# Nanobody substitutions against a bacterial DUF4326 domain-containing protein

The target was a bacterial DUF4326 domain-containing protein.

Target sequence, possibly a single domain: MIKIIKINKYKRLVNEYYIGRNFGNLEGSVLGNKFKINRDGDRKEVIEKYRKWLWKEVKKKEGKVWNELMMLVKEVKAGKDIYLSCWCKPLECHGDVIKSCIEWLIKEGH

Starting nanobody, with both chains numbered sequentially: QVQLVESGGGLVQAEGSLRLSCLVSGDISFYGNPGWYRQAPGKQREFVARIDHDDIISYADSVRGRFTISKDNSKKTLYLQMGSLQPEDTAVYYCRLKSIRAYWGQGTQVTVSS

The predicted pose of the binder on its target:
Amino acid sequence: MIKIIKINKYKRLVNEYYIGRNFGNLEGSVLGNKFKINRDGDRKEVIEKYRKWLWKEVKKKEGKVWNELMMLVKEVKAGKDIYLSCWCKPLECHGDVIKSCIEWLIKEGH
Amino acid sequence: QVQLVESGGGLVQAEGSLRLSCLVSGDISFYGNPGWYRQAPGKQREFVARIDHDDIISYADSVRGRFTISKDNSKKTLYLQMGSLQPEDTAVYYCRLKSIRAYWGQGTQVTVSS
Repeated sequence: MIKIIKINKYKRLVNEYYIGRNFGNLEGSVLGNKFKINRDGDRKEVIEKYRKWLWKEVKKKEGKVWNELMMLVKEVKAGKDIYLSCWCKPLECHGDVIKSCIEWLIKEGH
Repeated sequence: QVQLVESGGGLVQAEGSLRLSCLVSGDISFYGNPGWYRQAPGKQREFVARIDHDDIISYADSVRGRFTISKDNSKKTLYLQMGSLQPEDTAVYYCRLKSIRAYWGQGTQVTVSS
């Protein structure tokens, strides 16, 4: 199953995958949210922009975003619990969009 | 399966140059955060250079200005051009590709004699 958690950089979990942007020693993810609160809107607007962006990338069925998603889909289909970590929780974040996307991809037979 | 194979290491005199190559093969496309790390005898593995997924390049302070990282996406190959080599650069150099998981090569030995 897929869980979205707040990152604890001092205590990382097994099967935890950071989904944020570059931050200090944390290497940013291809899935990092490119839209920033205030610059690109409020939290809800930013998440909606991220959702639209992610679905455009998914429709390509190729490239770095697609490949990252397919690797996550493979882990979930293997029966693993995966933890997607970001700084936003307990607030809603782009991680919720990624979870929905992976679940949809699995439902569609990917 | 994913394989990373380093080459280009060897013995070189101080102030010399070497070019390392890392060929990435397998089911993964060449898209993560490819980079170079090194481990000297009795020391922890340390970061050397990285190209992130937005093509932003980072170097360890100890190699900045002397080493150049580059890649060729069509050949799935990562490079490290090492110049002005010093005995302190002696180490096993590892290629790493980081996406959701990290993949490591077996390493190539670089030895810099004084």

All structures and binding outcomes here were computed, with no affinity measurements behind them.

## 1. Y31R, D54Q and S99A

Binder Y31, in CDR1, lay against target K64 and N67, while D54 (CDR2) and S99 (CDR3) only grazed the target. The mutant came out far behind the starting design in the prediction. It could not be placed reliably, perhaps because gaining positive charge and losing negative charge near target K64 was unfavorable.

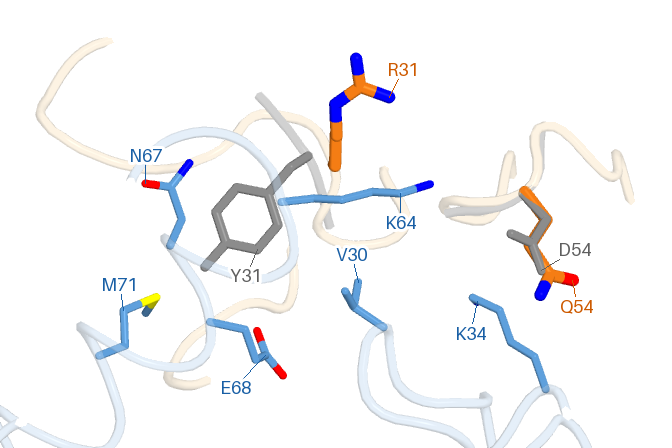
Y31R and D54Q overlaid on the earlier pose near target K34, K64 and N67, with old side chains gray, new ones orange and target residues blue. Throughout, dashed lines are the polar contacts of just the one model drawn; a bond that most other predictions lack is treated as absent in the text.

## 2. D52L, H53E and R96D

Binder D52 hydrogen-bonded to target N22, H53 nestled against the target's G28–V30 loop, and R96 formed a salt bridge with target E27. The substitutions were predicted to be very harmful. No convincing complex emerged; an aspartate facing E27 would plausibly turn attraction into repulsion.

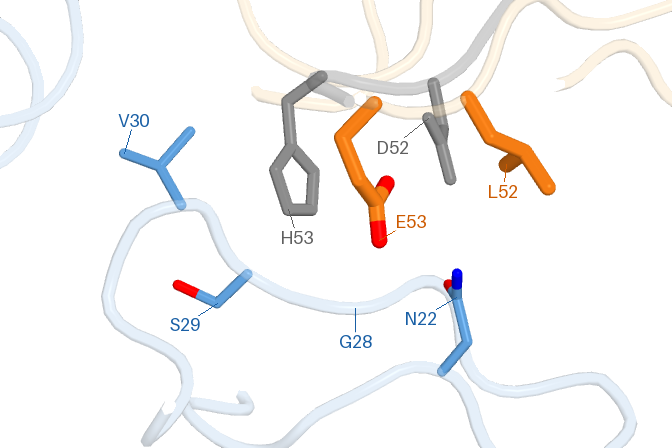
H53E and D52L overlaid on the earlier pose beside target N22 and G28–V30.

## 3. R50Y and S99Y

Binder R50, in CDR2, packed against target E27 and paired with its charge; S99 brushed target E68 and M71. A weaker binder was expected, and the starting design remained the current lead. The pose was uncertain, possibly because tyrosine cannot replace arginine's salt bridge.

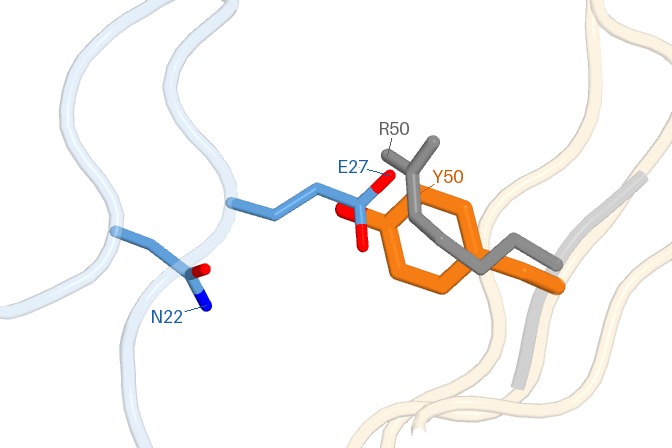
R50Y with target N22 and E27.

## 4. S99T and R101Y

Both CDR3 residues made marginal contact, S99 with target E68 and M71, and R101 with target Y17 and E75. This mutant came out ahead in the prediction and became the current lead. T99 and Y101 both packed against M71, Y101 also packed against and hydrogen-bonded to E75, and binder Y31 gained a hydrogen bond to E68. Better coverage of the target's helical surface probably helped.

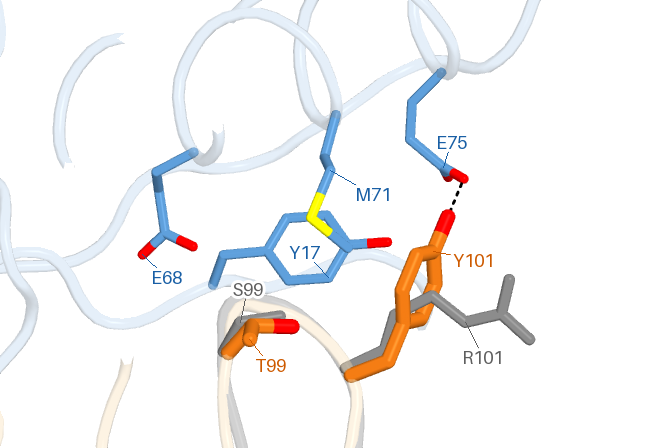
R101Y and S99T with target Y17, E68, M71 and E75.

## 5. S58T and R96K

Binder S58, in CDR2, had no persistent target contact, whereas R96 was salt-bridged to target E27. The pair was predicted to be helpful and was carried forward. K96 kept the bridge, T58 stayed clear, and binder K98 now rested against E27. Lysine may have let CDR3 settle around that glutamate, though neither substitution was tried alone.

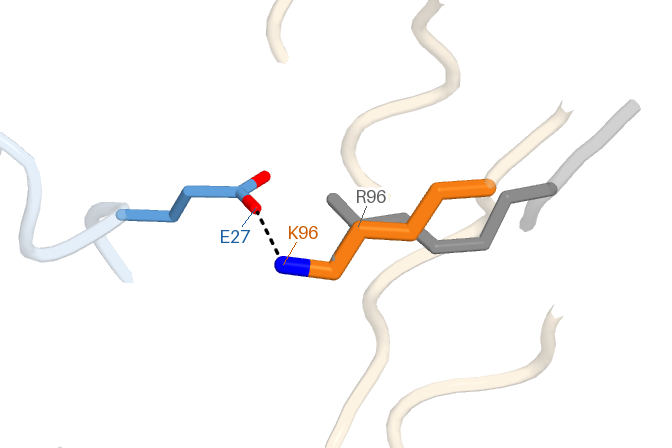
R96K with target E27.

## 6. H53Y and T99S

Binder H53 packed against target S29 and V30, hydrogen-bonded to the S29 backbone, and bonded to target K64 through its own backbone. T99 only skimmed target E68 and M71 in this model. The prediction put the mutant far behind the current lead. Y53 touched more of the target but hydrogen-bonded to the backbone of N22 instead of S29. Binder R50 lost its packing on E27, and D54 its salt bridge to K64, suggesting that the larger ring disturbed its neighbors.

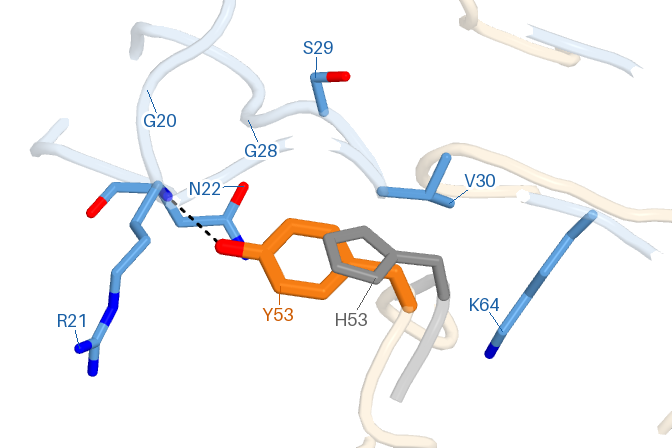
H53Y with target N22, G28–V30 and K64.

## 7. Y31L, K98M and I100A

Binder Y31 spanned target V30, K64, N67, E68 and M71, and K98 leaned on target E27. I100 sat among target Y17, E68, M71 and L72. A much weaker binder was expected. The model found no dependable arrangement, plausibly because alanine left a largely hydrophobic patch uncovered and leucine could not reproduce Y31's hydrogen bond to E68.

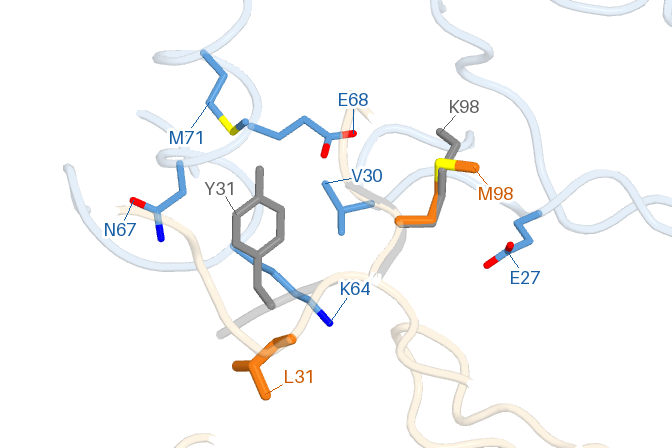
Y31L and K98M overlaid on the earlier pose near target E27, K64, E68 and M71.

## 8. S29R, N33Q and I100L

In CDR1, S29 hydrogen-bonded to target N67, and N33 to the backbone of target G28. Binder I100 supplemented its packing with a backbone hydrogen bond to target E68. These changes were predicted to be harmful. R29 hardly met N67, Q33 switched to target N22, and L100 kept the packing partners but lost the backbone bond. Binder H53 and D52 also changed or lost bonds, so the polar network seemed sensitive to side-chain length and shape.

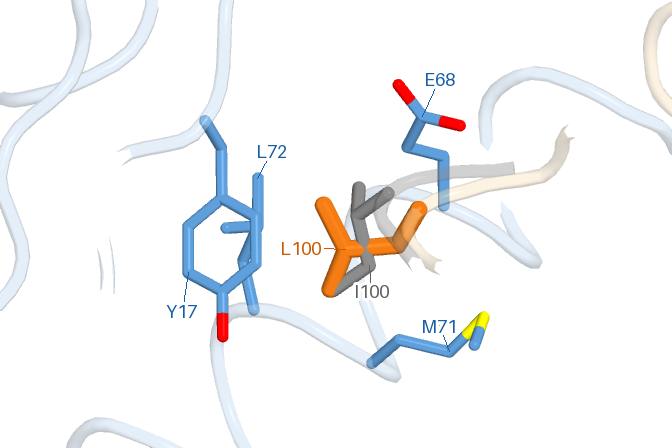
I100L with target Y17, E68, M71 and L72.

## 9. R50L and Y101S

Binder R50 held target E27, while Y101 covered target Y17, M71 and E75. The mutant fell far behind in the prediction. Its binding mode was unresolved; losing a salt bridge and an aromatic contact together was the likely cost.

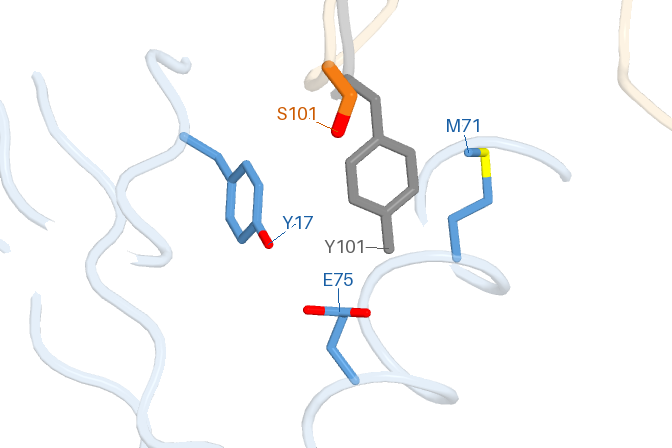
Y101S overlaid on the earlier pose near target Y17, M71 and E75.

## 10. G32D, R50M and Y101R

Binder G32 had no lasting contact, R50 paired with target E27, and Y101 hydrogen-bonded to target E75. The combination was predicted to be very harmful. No trustworthy pose resulted. Methionine offers much of arginine's reach without its charge, which may have mattered, as may replacing a flexible CDR1 glycine.

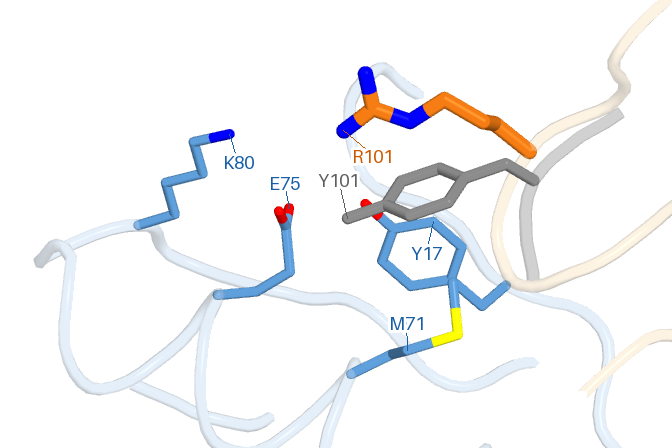
Y101R overlaid on the earlier pose near target Y17, M71, E75 and K80.

## 11. S29K, Y31R and Y103N

Binder S29 and Y31 hydrogen-bonded to target N67 and E68 respectively, while Y103 only brushed target M71. Binding was expected to be much weaker. The nanobody had no well-defined position, perhaps because two long, positive side chains were unwelcome near target K64.

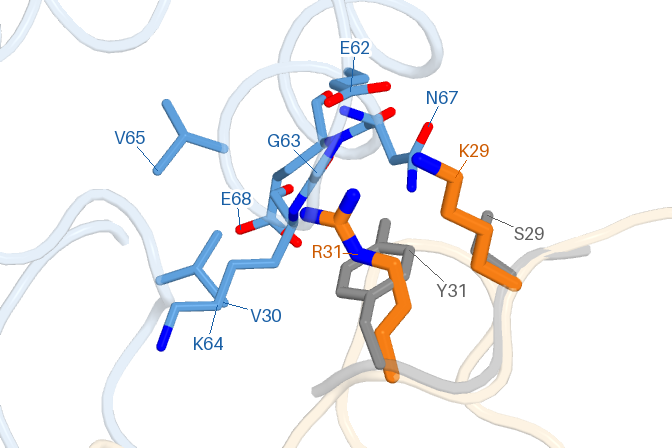
Y31R and S29K overlaid on the earlier pose near target K64, N67 and E68.

## 12. R50N and D54E

Both CDR2 residues made salt bridges, R50 with target E27 and D54 with target K34 and K64. The mutant came out far behind in the prediction. N50 scarcely reached E27, and E54 lost steady contact despite keeping its charge. Binder D55 took over K64, but binder K71 also came near that lysine, and S29 lost its bond to target N67. Charge pairing here apparently needed the right geometry as well as the right sign.

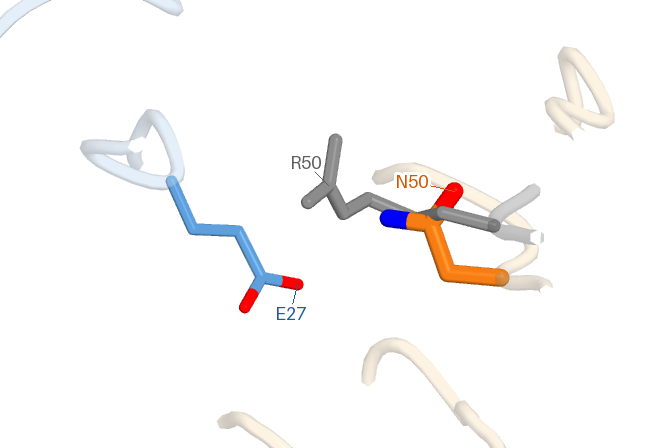
R50N with target E27.

## 13. Y31T and Y101K

Binder Y31 packed broadly and hydrogen-bonded to target E68; Y101 did likewise with target E75. The predicted effect was harmful. T31 retained only target K64. K101 gained a salt bridge to E75 but approached target K80, so repulsion and lost packing may have outweighed the new charge pair.

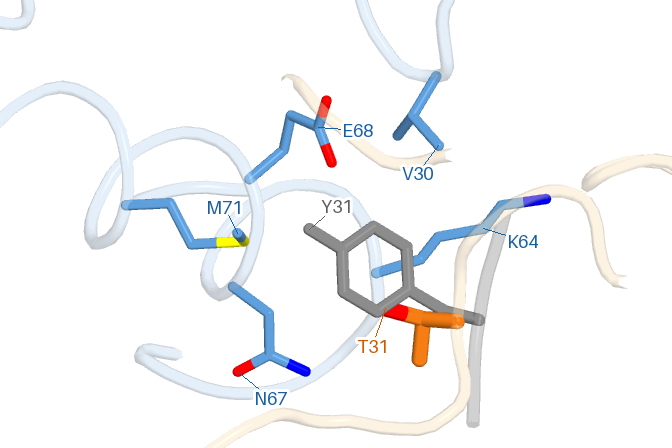
Y31T with target V30, K64, N67, E68 and M71.

## 14. Y31H, P34K and Y101T

Binder Y31 reached from target V30 to M71, P34 made no steady contact, and Y101 lay across target Y17, M71 and E75. This mutant was expected to be a stronger binder and became the current lead. H31 kept the E68 hydrogen bond and packed against target K64, N67 and E68, and binder S29 added packing on N67. T101 touched only Y17, and binder K34 stayed off the target. With contacts lost overall, the interface did not readily explain the gain.

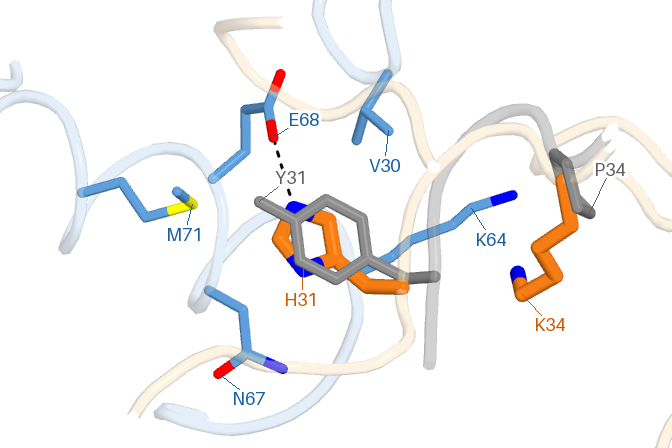
Y31H and P34K with target K64, N67, E68 and M71.

## 15. H31Y and K96R

Binder H31 hydrogen-bonded to target E68, and K96 paired with target E27. Restoring both starting residues put the mutant behind in the prediction. Y31 regained target V30 and M71, and R96 kept the bridge, but binder R50 lost its hold on E27 and N33 its bond to target G28. The bulkier pair may have unsettled the contacts around that loop.

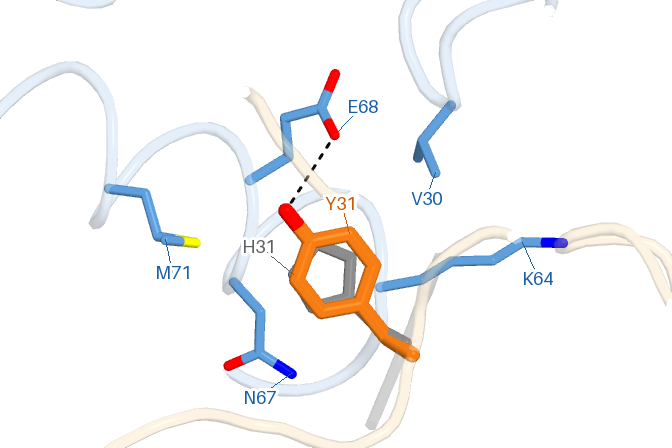
H31Y with target V30, K64, N67, E68 and M71.

## 16. H31Y, K96H and I100Y

Binder H31 engaged target K64, N67 and E68, K96 bridged to target E27, and I100 covered the target's Y17/M71/L72 patch. The prediction was for a weaker binder. H96, shorter and mostly uncharged, only grazed E27. Y100 added a hydrogen bond to target E75, but neighboring T99 and T101 lost their packing, possibly displaced by its ring.

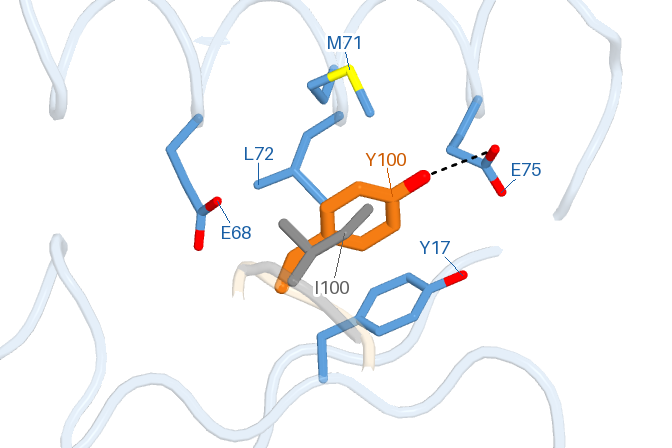
I100Y with target Y17, E68, M71, L72 and E75.

## 17. H31N and N33K

Binder H31 packed along target K64, N67 and E68, while N33 hydrogen-bonded to target E27 and the G28 backbone. The pair was predicted to be very harmful. The complex could not be modelled with confidence. Asparagine lacks histidine's ring, and lysine may have been too long for the site N33 occupied.

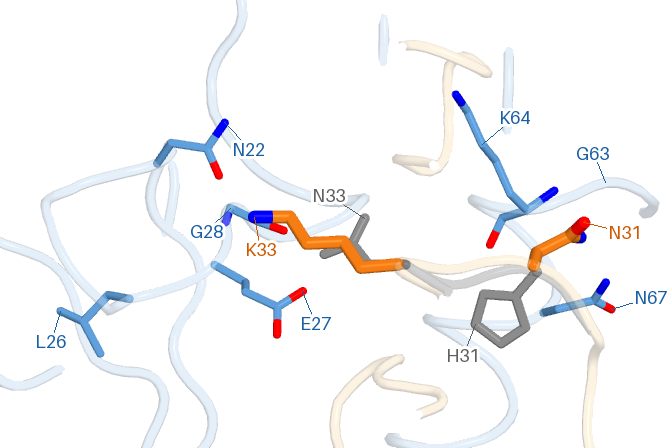
H31N and N33K overlaid on the earlier pose near target E27, G28, K64 and N67.

## 18. R50W and K96R

Binder R50 and K96 both formed salt bridges with target E27. The mutant landed far behind the current lead in the prediction. No reliable pose was found. Since R96 had supported a pose before, the bulky, uncharged tryptophan was the likelier cause.

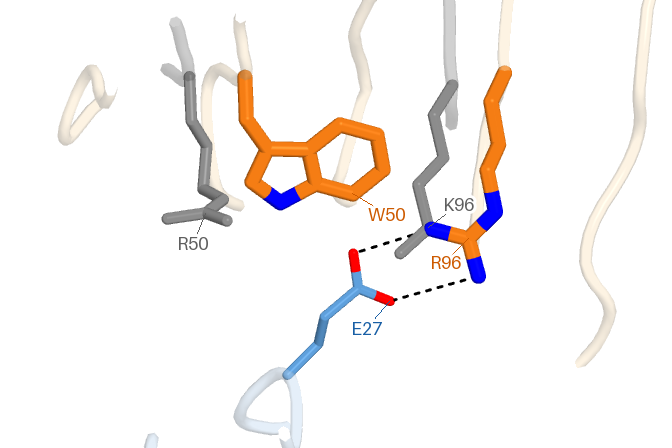
R50W and K96R with target E27.

## The resulting design and the target's preferences

Mutant 14 was the best overall, carrying Y31H, P34K, S58T, R96K, S99T and R101T relative to the start. It was expected to be a much stronger binder than the starting nanobody, although its modelled interface was only moderately confident.

Final nanobody: QVQLVESGGGLVQAEGSLRLSCLVSGDISFHGNKGWYRQAPGKQREFVARIDHDDIITYADSVRGRFTISKDNSKKTLYLQMGSLQPEDTAVYYCKLKTITAYWGQGTQVTVSS

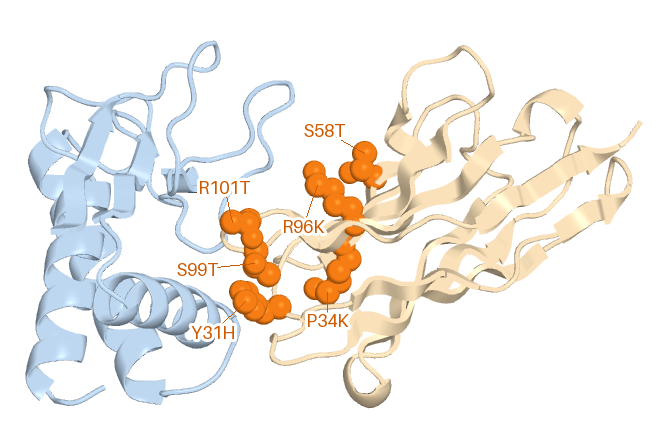
The final complex, with the target pale blue, the binder pale orange and side chains that differ from the start as orange spheres.

Because substitutions always came in groups, preferences at single positions are inferences. Around target E27, the predictions favored positive charge: arginine at binder position 50 and lysine at 96, supported by K98. Every mutant that replaced R50 fell behind. Along the target's E27–V30 loop they favored the compact hydrogen-bonding residues N33 and H53 on the binder, with binder D54 pairing with target K64.

On the target's helical face, the predictions favored a small polar residue at binder position 29 for N67, and a hydrogen-bonding ring at 31 for E68, with histidine in the best design. Isoleucine at binder position 100 suited the target's Y17/M71/L72 patch, flanked by threonines at 99 and 101.

The predictions argued against neutral or acidic replacements for the charges facing E27, long positive side chains at binder positions 29, 31 and 33, and tyrosine at 53 or 100. Added contacts did not pay off when they came at the expense of neighboring ones.